Engineer: The target is a DUF2771 domain-containing protein: MTTHSVSRRRRALAAAGAVSAGLLALSACDKPTPLATVTVGTSSVHSEATCGGEGKAVETADLAGCLKDKGIESIKVDPDDTVRFGVDPEIADEGWTILMNGQPLTDSSTKTYRTVPGSVFFNAQYGASGDSTLVSIKGGEKDVTGLWSFKLKKDS

The starting minibinder is: DLRELLRRARVDIVARLSGNGSARAYNVDLFDDGRIFVDVETDRGSVVVTVYSDGTIYFDRYENDDVDDLVEISYEELLELLRRL

Predicted complex (target, then binder):
């Protein structure tokens, strides 16, 4: 007698619950690695860490090699544009600094986003040389936990 | 299919931004890990949105180089925010 009404409601709830549980289970199996992003105008590049990025300290002896790694993403920068840096929340929580050619450019931030005028990356007073500058996001306050590196190329 | 859903979401986001005069410039990318990255320049600053592959959506608005705290929003809230930039 009342089972038809209850059955229909329970089938709807069970179907919705099964879909929700399926999505949650699938999502829990795919843990994304932390990424950093560089945006200039309407273009962006993103990168996994060139070293570390797993929340553990990176050996100091390994850091120099990470700054010279091949496969570093490139983006063209008009010096009159603003360069916009984004980091995943996991990176922000550790604190991060921007390195220009391996030297600190900024203080530490715990925000997911910060900006630098494009002209800074091609100014010799800040350590620039030529039309290509290696820029790295360094994760960690005391210990380096990761490096996310990009090549910023001066747009003619 | 989660990848196809995210590709569809990217198309919807682009459509909303391409019709919005307040979006002076925008970038909408689907990353290799399946996240959608949105960066919009407006007269008042930048808006950054990240749609993760698990459906989590974070929204940030930057005004005068200030960064607001990261705010988690729903997909419906995202579409409304993109309409009202």
């Amino acid at each position: 007698m009342t089972t038809h009404s209850v059955s229909r409601r329970r089938r709807a709830l069970a179907a919705a619950g099964a879909v929700s549980a399926g999505l949650l289970a699938l999502s829990a199996c795919d843990k994304p690695t932390p990424l950093a992003t560089v945006t200039v105008g309407t273009s962006s590049v993103h990168s996994e860490a060139t070293c570390g990025g797993e929340g553990k300290a990176v050996e100091t002896a390994d850091l120099a090699g990470c700054l010279k790694d091949k496969g570093i993403e490139s983006i063209k920068v008009d010096p009159d544009d603003t360069v916009r840096f984004g980091v995943d929340p996991e990176i922000a929580d550790e604190g991060w600094t921007i390195l220009m050619n391996g030297q600190p450019l900024t203080d530490s931030s715990t925000k997911t986003y910060r900006t630098v005028p494009g002209s800074v990356f091609f100014n010799a007073q800040y350590g620039a040389s030529g039309d290509s500058t290696l820029v790295s996001i360094k994760g960690g306050e005391k210990d380096v936990t990761g490096l996310w590196s990009f090549k910023l190329k001066k747009d003619s | 299919d989660l990848r196809e859903l995210l590709r569809r979401a990217r198309v919807d986001i682009v459509a909303r931004l391409s019709g919005n005069g307040s979006a002076r410039a925008y970038n909408v990318d689907l990353f290799d890990d399946g996240r959608i990255f949105v960066d919009v320049e407006t007269d008042r600053g930048s808006v950054v949105v990240t749609v993760y592959s698990d459906g989590t959506i974070y929204f940030d608005r930057y005004e005068n180089d200030d960064v607001d705290d990261l705010v988690e929003i729903s997909y419906e809230e995202l579409l409304e925010l993109l309409r009202r930039l």

Analyst: All structures here are computed models of target and binder, so the binding outcomes are predictions rather than measurements.

Engineer: What happens to predicted binding with Phe37→Tyr + Val67→Gly in the binder?

Analyst: It likely goes up, making this design the current lead. On the binder's second strand, Tyr37 rests against target Thr37, as phenylalanine does. In a loop, Gly67 only grazes target Lys111, giving up valine's packing and backbone hydrogen bond. The pose shifts, bringing binder Tyr52 against target Pro32. This design alone cannot show which replacement helps.

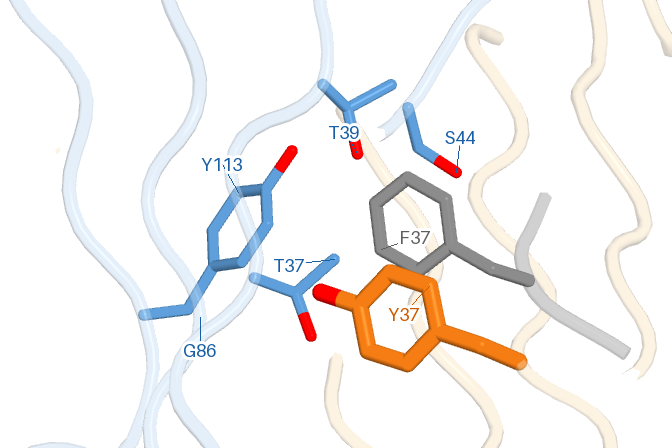
Phe37→Tyr near target Thr37, Thr39 and Gly86, with the old side chain gray, the new one orange and target residues blue. Throughout, dashed lines are the polar contacts of just the one model drawn; the discussion ignores those that don't recur across predictions.

Engineer: Is the predicted effect of Arg35→Lys + Asp69→Gly on affinity positive, negative, or null?

Analyst: Negative, so neither is kept. On the second strand, lysine preserves the salt bridge to target Asp88 and packing with Leu35, but loses arginine's hydrogen bond to the target's Thr33 backbone. In the loop, Gly69 gives up a salt bridge to target Lys111. Either loss could matter.

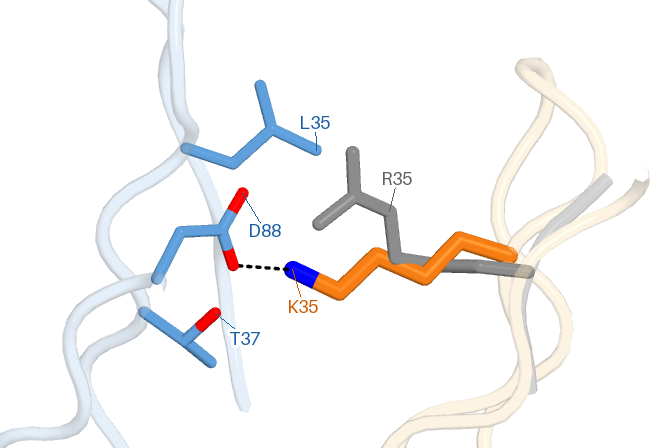
Arg35→Lys near target Leu35, Thr37 and Asp88, with the old binder laid onto the new pose.

Engineer: Is Phe31→Gln likely to strengthen binding?

Analyst: Yes, likely, and this becomes the current lead. Phenylalanine on the first strand lies against target Leu35, Thr37 and His46. Glutamine still meets Leu35 and His46, while hydrogen bonding to Thr37, so an amide seems to suit this partly polar patch. As the binder moves, its Asp29 and Ser46 also gain hydrogen bonds to target His46 and Tyr113, respectively.

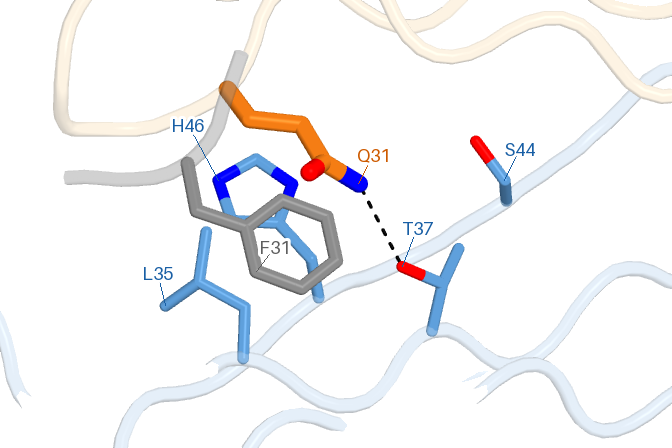
Phe31→Gln among target Leu35, Thr37, Ser44 and His46.

Engineer: How does Glu41→Asp + Asp66→Tyr fare compared with the current lead?

Analyst: It is predicted to fare worse and is dropped. Glu41 on the second strand forms a salt bridge with target Arg84, which aspartate, one carbon shorter, hardly reaches. Tyrosine at loop position 66 loses a salt bridge to target Lys111 and finds no lasting partner. Both replacements break a charge pair, so the blame cannot be assigned to one.

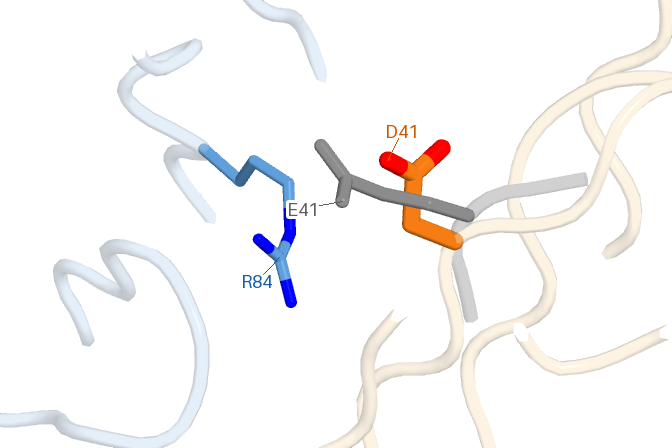
Glu41→Asp beside target Arg84.

Engineer: Is the Arg35→Gln design expected to bind more tightly than the current lead?

Analyst: No, far less tightly in the prediction, so arginine stays. Glutamine still touches target Leu35, but the salt bridge with target Asp88 becomes a hydrogen bond from a neutral amide. That suggests positive charge matters opposite this aspartate.

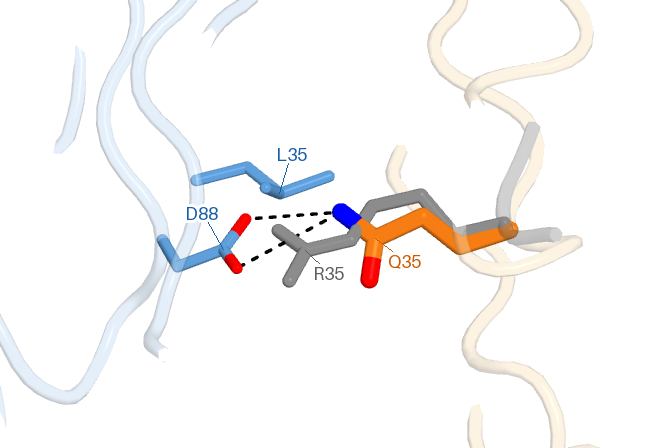
Arg35→Gln near target Leu35 and Asp88, with the old binder superimposed on the new pose.

Engineer: Does Tyr37→Ala favor predicted binding or disfavor it?

Analyst: It strongly disfavors it in the model, and tyrosine stays. Alanine removes the ring that lies against target Thr37, and no reliable binding arrangement emerges. There are no new contacts to interpret, but the ring plausibly helps seat the binder's sheet.

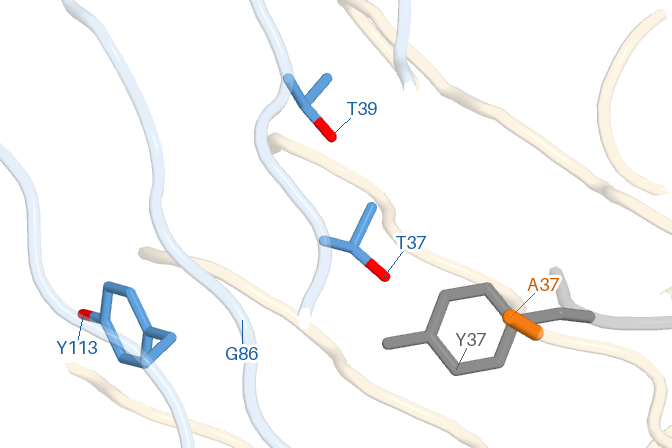
Tyr37→Ala near target Thr37, Thr39, Gly86 and Tyr113.

Engineer: What happens to modeled binding with Ala25→Arg + Asp39→Met?

Analyst: It likely goes up, and both enter the current lead. On the first strand, Ala25 has no stable partner, whereas arginine reaches target Gly41 and Thr42 and forms a salt bridge with Asp81. On the second, Met39 gives up aspartate's salt bridge to target Arg84 and hydrogen bond to Tyr113, but its flexible, nonpolar chain still fits against both and against target Thr39. The gain could come from either replacement or both.

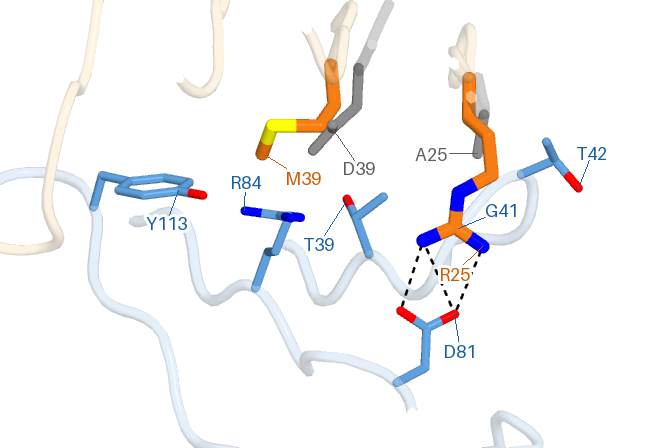
Ala25→Arg + Asp39→Met with target Thr39, Gly41, Thr42, Asp81, Arg84 and Tyr113.

Engineer: Is the computed effect of Asn27→Gln on affinity positive, negative, or null?

Analyst: Strongly negative, so it is discarded. Asn27 on the first strand nestles against target Thr42 and Ser43 and hydrogen bonds to Ser44. With glutamine, the binder cannot be placed with confidence. The amide is the same, so the extra length may be too much for this spot.

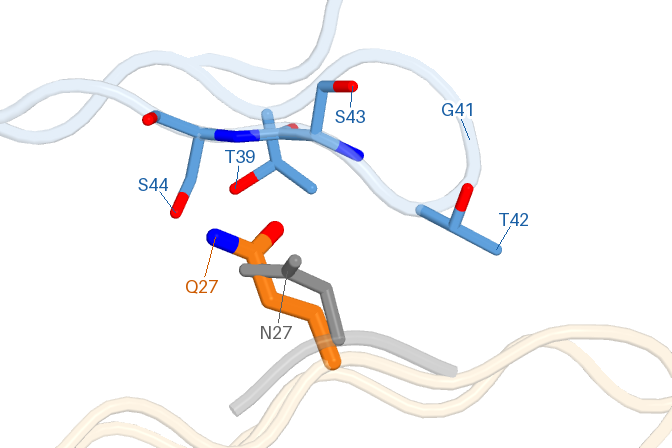
Asn27→Gln laid onto the earlier design's pose, near target Thr42, Ser43 and Ser44.

Engineer: Is Asn27→Ser likely to strengthen binding?

Analyst: Yes, likely, and it joins the current lead. Serine keeps only the contact with target Thr42, so local contacts do not explain the gain. The binder shifts, however: its Asp32 meets target Leu35, its Asp66 forms a salt bridge with target Lys111, and its Asp69 hydrogen bonds to the target's Thr112 backbone. A smaller residue may let the rest of the interface settle better.

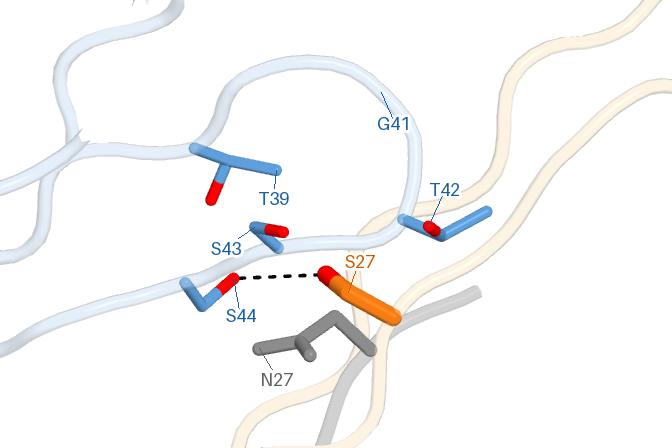
Asn27→Ser beside target Thr42, Ser43 and Ser44.

Engineer: How does Asp66→Glu compare with the current lead?

Analyst: It fares worse in the prediction, so aspartate stays. The longer side chain touches target Lys111 and Arg114 and hydrogen bonds to Ser109, but loses the Lys111 salt bridge. Neighboring contacts of the binder's loop also rearrange. With charge unchanged, the placement of the carboxylate appears to matter.

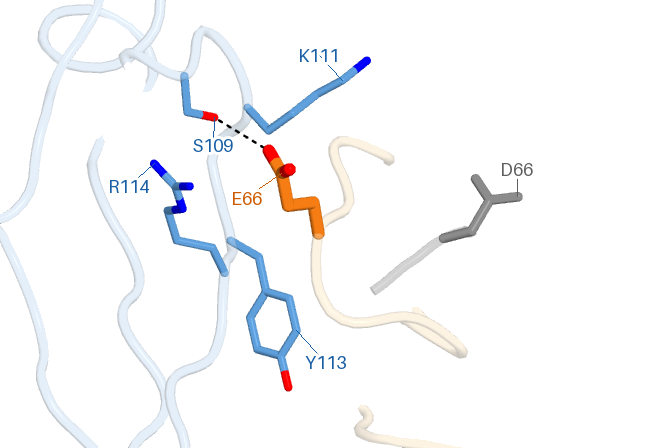
Asp66→Glu near target Ser109, Lys111 and Arg114, with the old binder laid onto the new pose.

Engineer: Is the Tyr37→Phe design predicted to bind more tightly than the current lead?

Analyst: No, far less tightly, so tyrosine remains. Phenylalanine still meets target Thr37 and adds Gly86, but the pose moves, and binder Asp32 loses its hold on target Leu35 and His46. This reversal isolates the hydroxyl as valuable in the current lead. No hydrogen bond from it is evident, so its role may be to maintain the pose.

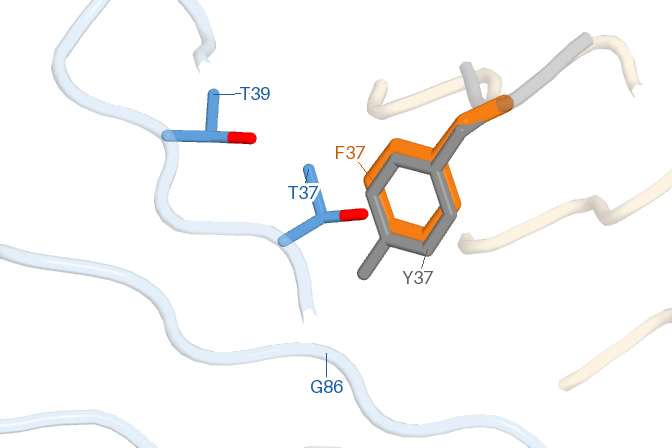
Tyr37→Phe near target Thr37, Thr39 and Gly86, with the old binder superimposed on the new pose.

Engineer: Does Tyr62→Ala favor modeled binding or disfavor it?

Analyst: It is predicted to disfavor it greatly and is not kept. Tyr62 on the fourth strand hydrogen bonds to target Thr112 and leans against Tyr113. Alanine still touches Tyr113 but offers neither the hydroxyl nor the broad ring, and both losses may contribute.

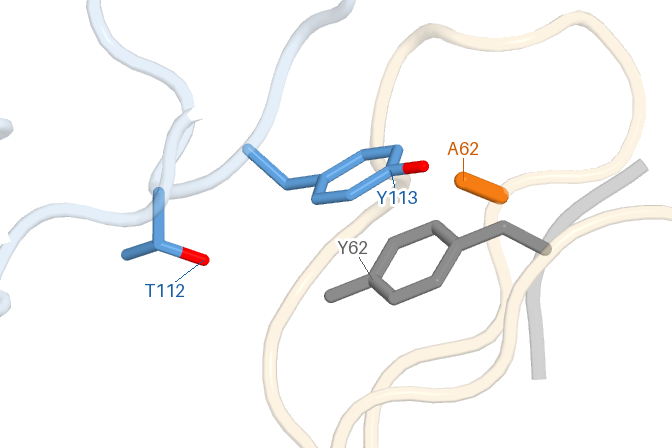
Tyr62→Ala beside target Thr112 and Tyr113.

Engineer: What is expected to happen to binding with Leu70→Glu?

Analyst: It likely goes down, so leucine stays. This loop residue sits against target Pro89 and Thr112, while glutamate leaves them for target Arg11 without forming a salt bridge. A proline ring and a threonine methyl group probably suit a nonpolar neighbor better.

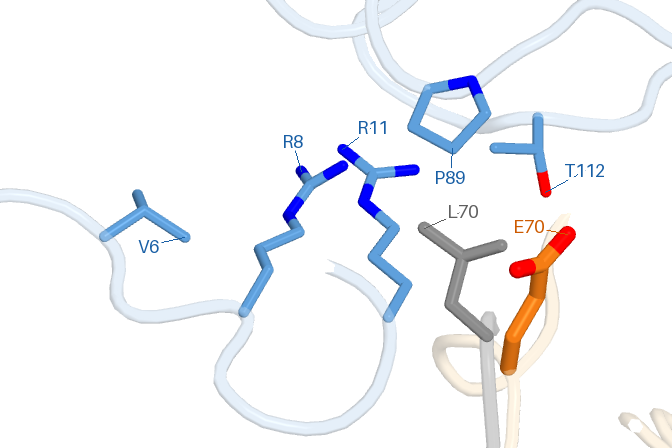
Leu70→Glu with target Arg11, Pro89 and Thr112.

Engineer: Is the expected effect of Thr50→Trp on affinity positive, negative, or null?

Analyst: Negative, and the current lead stands. Thr50 on the third strand has no consistent contact with the target. Tryptophan reaches target Thr112, but the pose shifts, and binder Asp65 and Asp69 lose hydrogen bonds to the target backbone at Thr115 and Thr112. The bulky ring may dislodge the binder's loop.

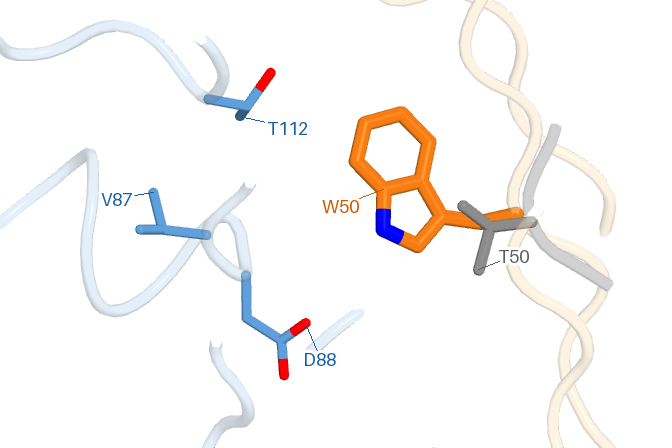
Thr50→Trp near target Val87, Asp88 and Thr112.

Engineer: Is Ser46→Pro likely to strengthen binding?

Analyst: No, it probably weakens it, so serine is retained. From the third strand, Ser46 hydrogen bonds to target Arg84 and Tyr113. Proline stays against Tyr113 but makes neither bond. Lacking a backbone NH, it may also strain the strand.

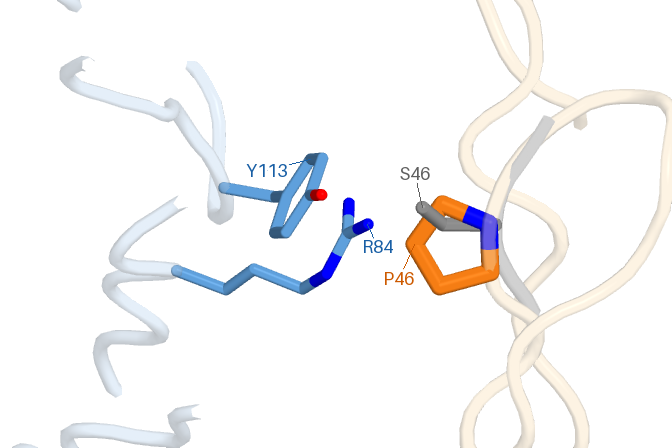
Ser46→Pro beside target Arg84 and Tyr113.

Engineer: How does Tyr26→Phe + Asp68→Lys fare relative to the current lead?

Analyst: About equally in the prediction, and the pair is not adopted. Either ring at first-strand position 26 only brushes target Gly41 and Thr42. In the loop, Asp68 just grazes target Arg10, and lysine finds no regular partner. Both positions seem peripheral.

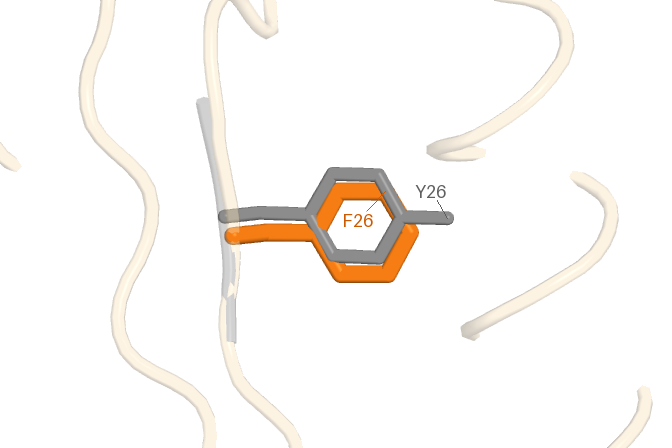
Tyr26→Phe, with no target residue close enough to be drawn.

Engineer: Is the Thr50→Trp + Asp68→Lys design expected to bind more tightly than the current lead?

Analyst: No, less tightly in the model, so it is set aside. Unlike threonine, Trp50 engages the target, here hydrogen bonding to Asp88 and touching Pro89 and Thr112. Lys68 loses aspartate's faint contact with target Arg10. As the pose shifts, binder Ser27, Asp29 and Asp32 lose packing with target Thr42, Ser44 and Leu35. Both tryptophan designs suggest that bulk here gains local contacts at a cost elsewhere.

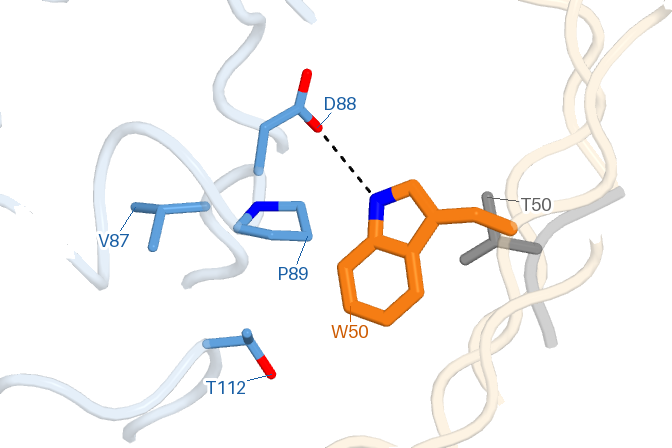
Thr50→Trp among target Val87, Asp88, Pro89 and Thr112.

Engineer: Which design is best overall?

Analyst: The one carrying Ala25→Arg + Asn27→Ser + Phe31→Gln + Phe37→Tyr + Asp39→Met + Val67→Gly. It is predicted to bind far better than the starting design, with a confidently modeled interface.

Its sequence is: DLRELLRRARVDIVARLSGNGSARRYSVDLQDDGRIYVMVETDRGSVVVTVYSDGTIYFDRYENDDGDDLVEISYEELLELLRRL

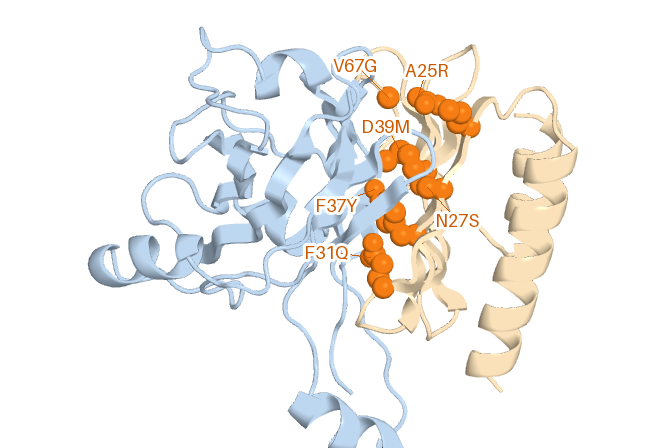
The final complex, with the target pale blue, the binder pale orange and side chains that differ from the start as orange spheres.

Engineer: What does this target want from a binder?

Analyst: The predictions most clearly favor binder Tyr37, hydroxyl included, against target Thr37, binder Arg35 paired with target Asp88, and binder Tyr62 against target Thr112 and Tyr113. On the first strand, they prefer a small serine at 27 and a hydrogen-bonding glutamine at 31. They also favor serine at 46 for target Arg84 and Tyr113, aspartate at 66 for target Lys111, and nonpolar leucine at 70 for target Pro89. Binder Arg25, Met39, Glu41 and Gly67 belong to the best design, but their evidence comes only from paired replacements.

In the binder, the predictions argue against removing the tyrosines at 37 and 62, neutralizing 35, lengthening 27 or 66, and placing proline at 46, tryptophan at 50 or glutamate at 70. A new contact seems worthwhile only when the rest of the interface stays well seated.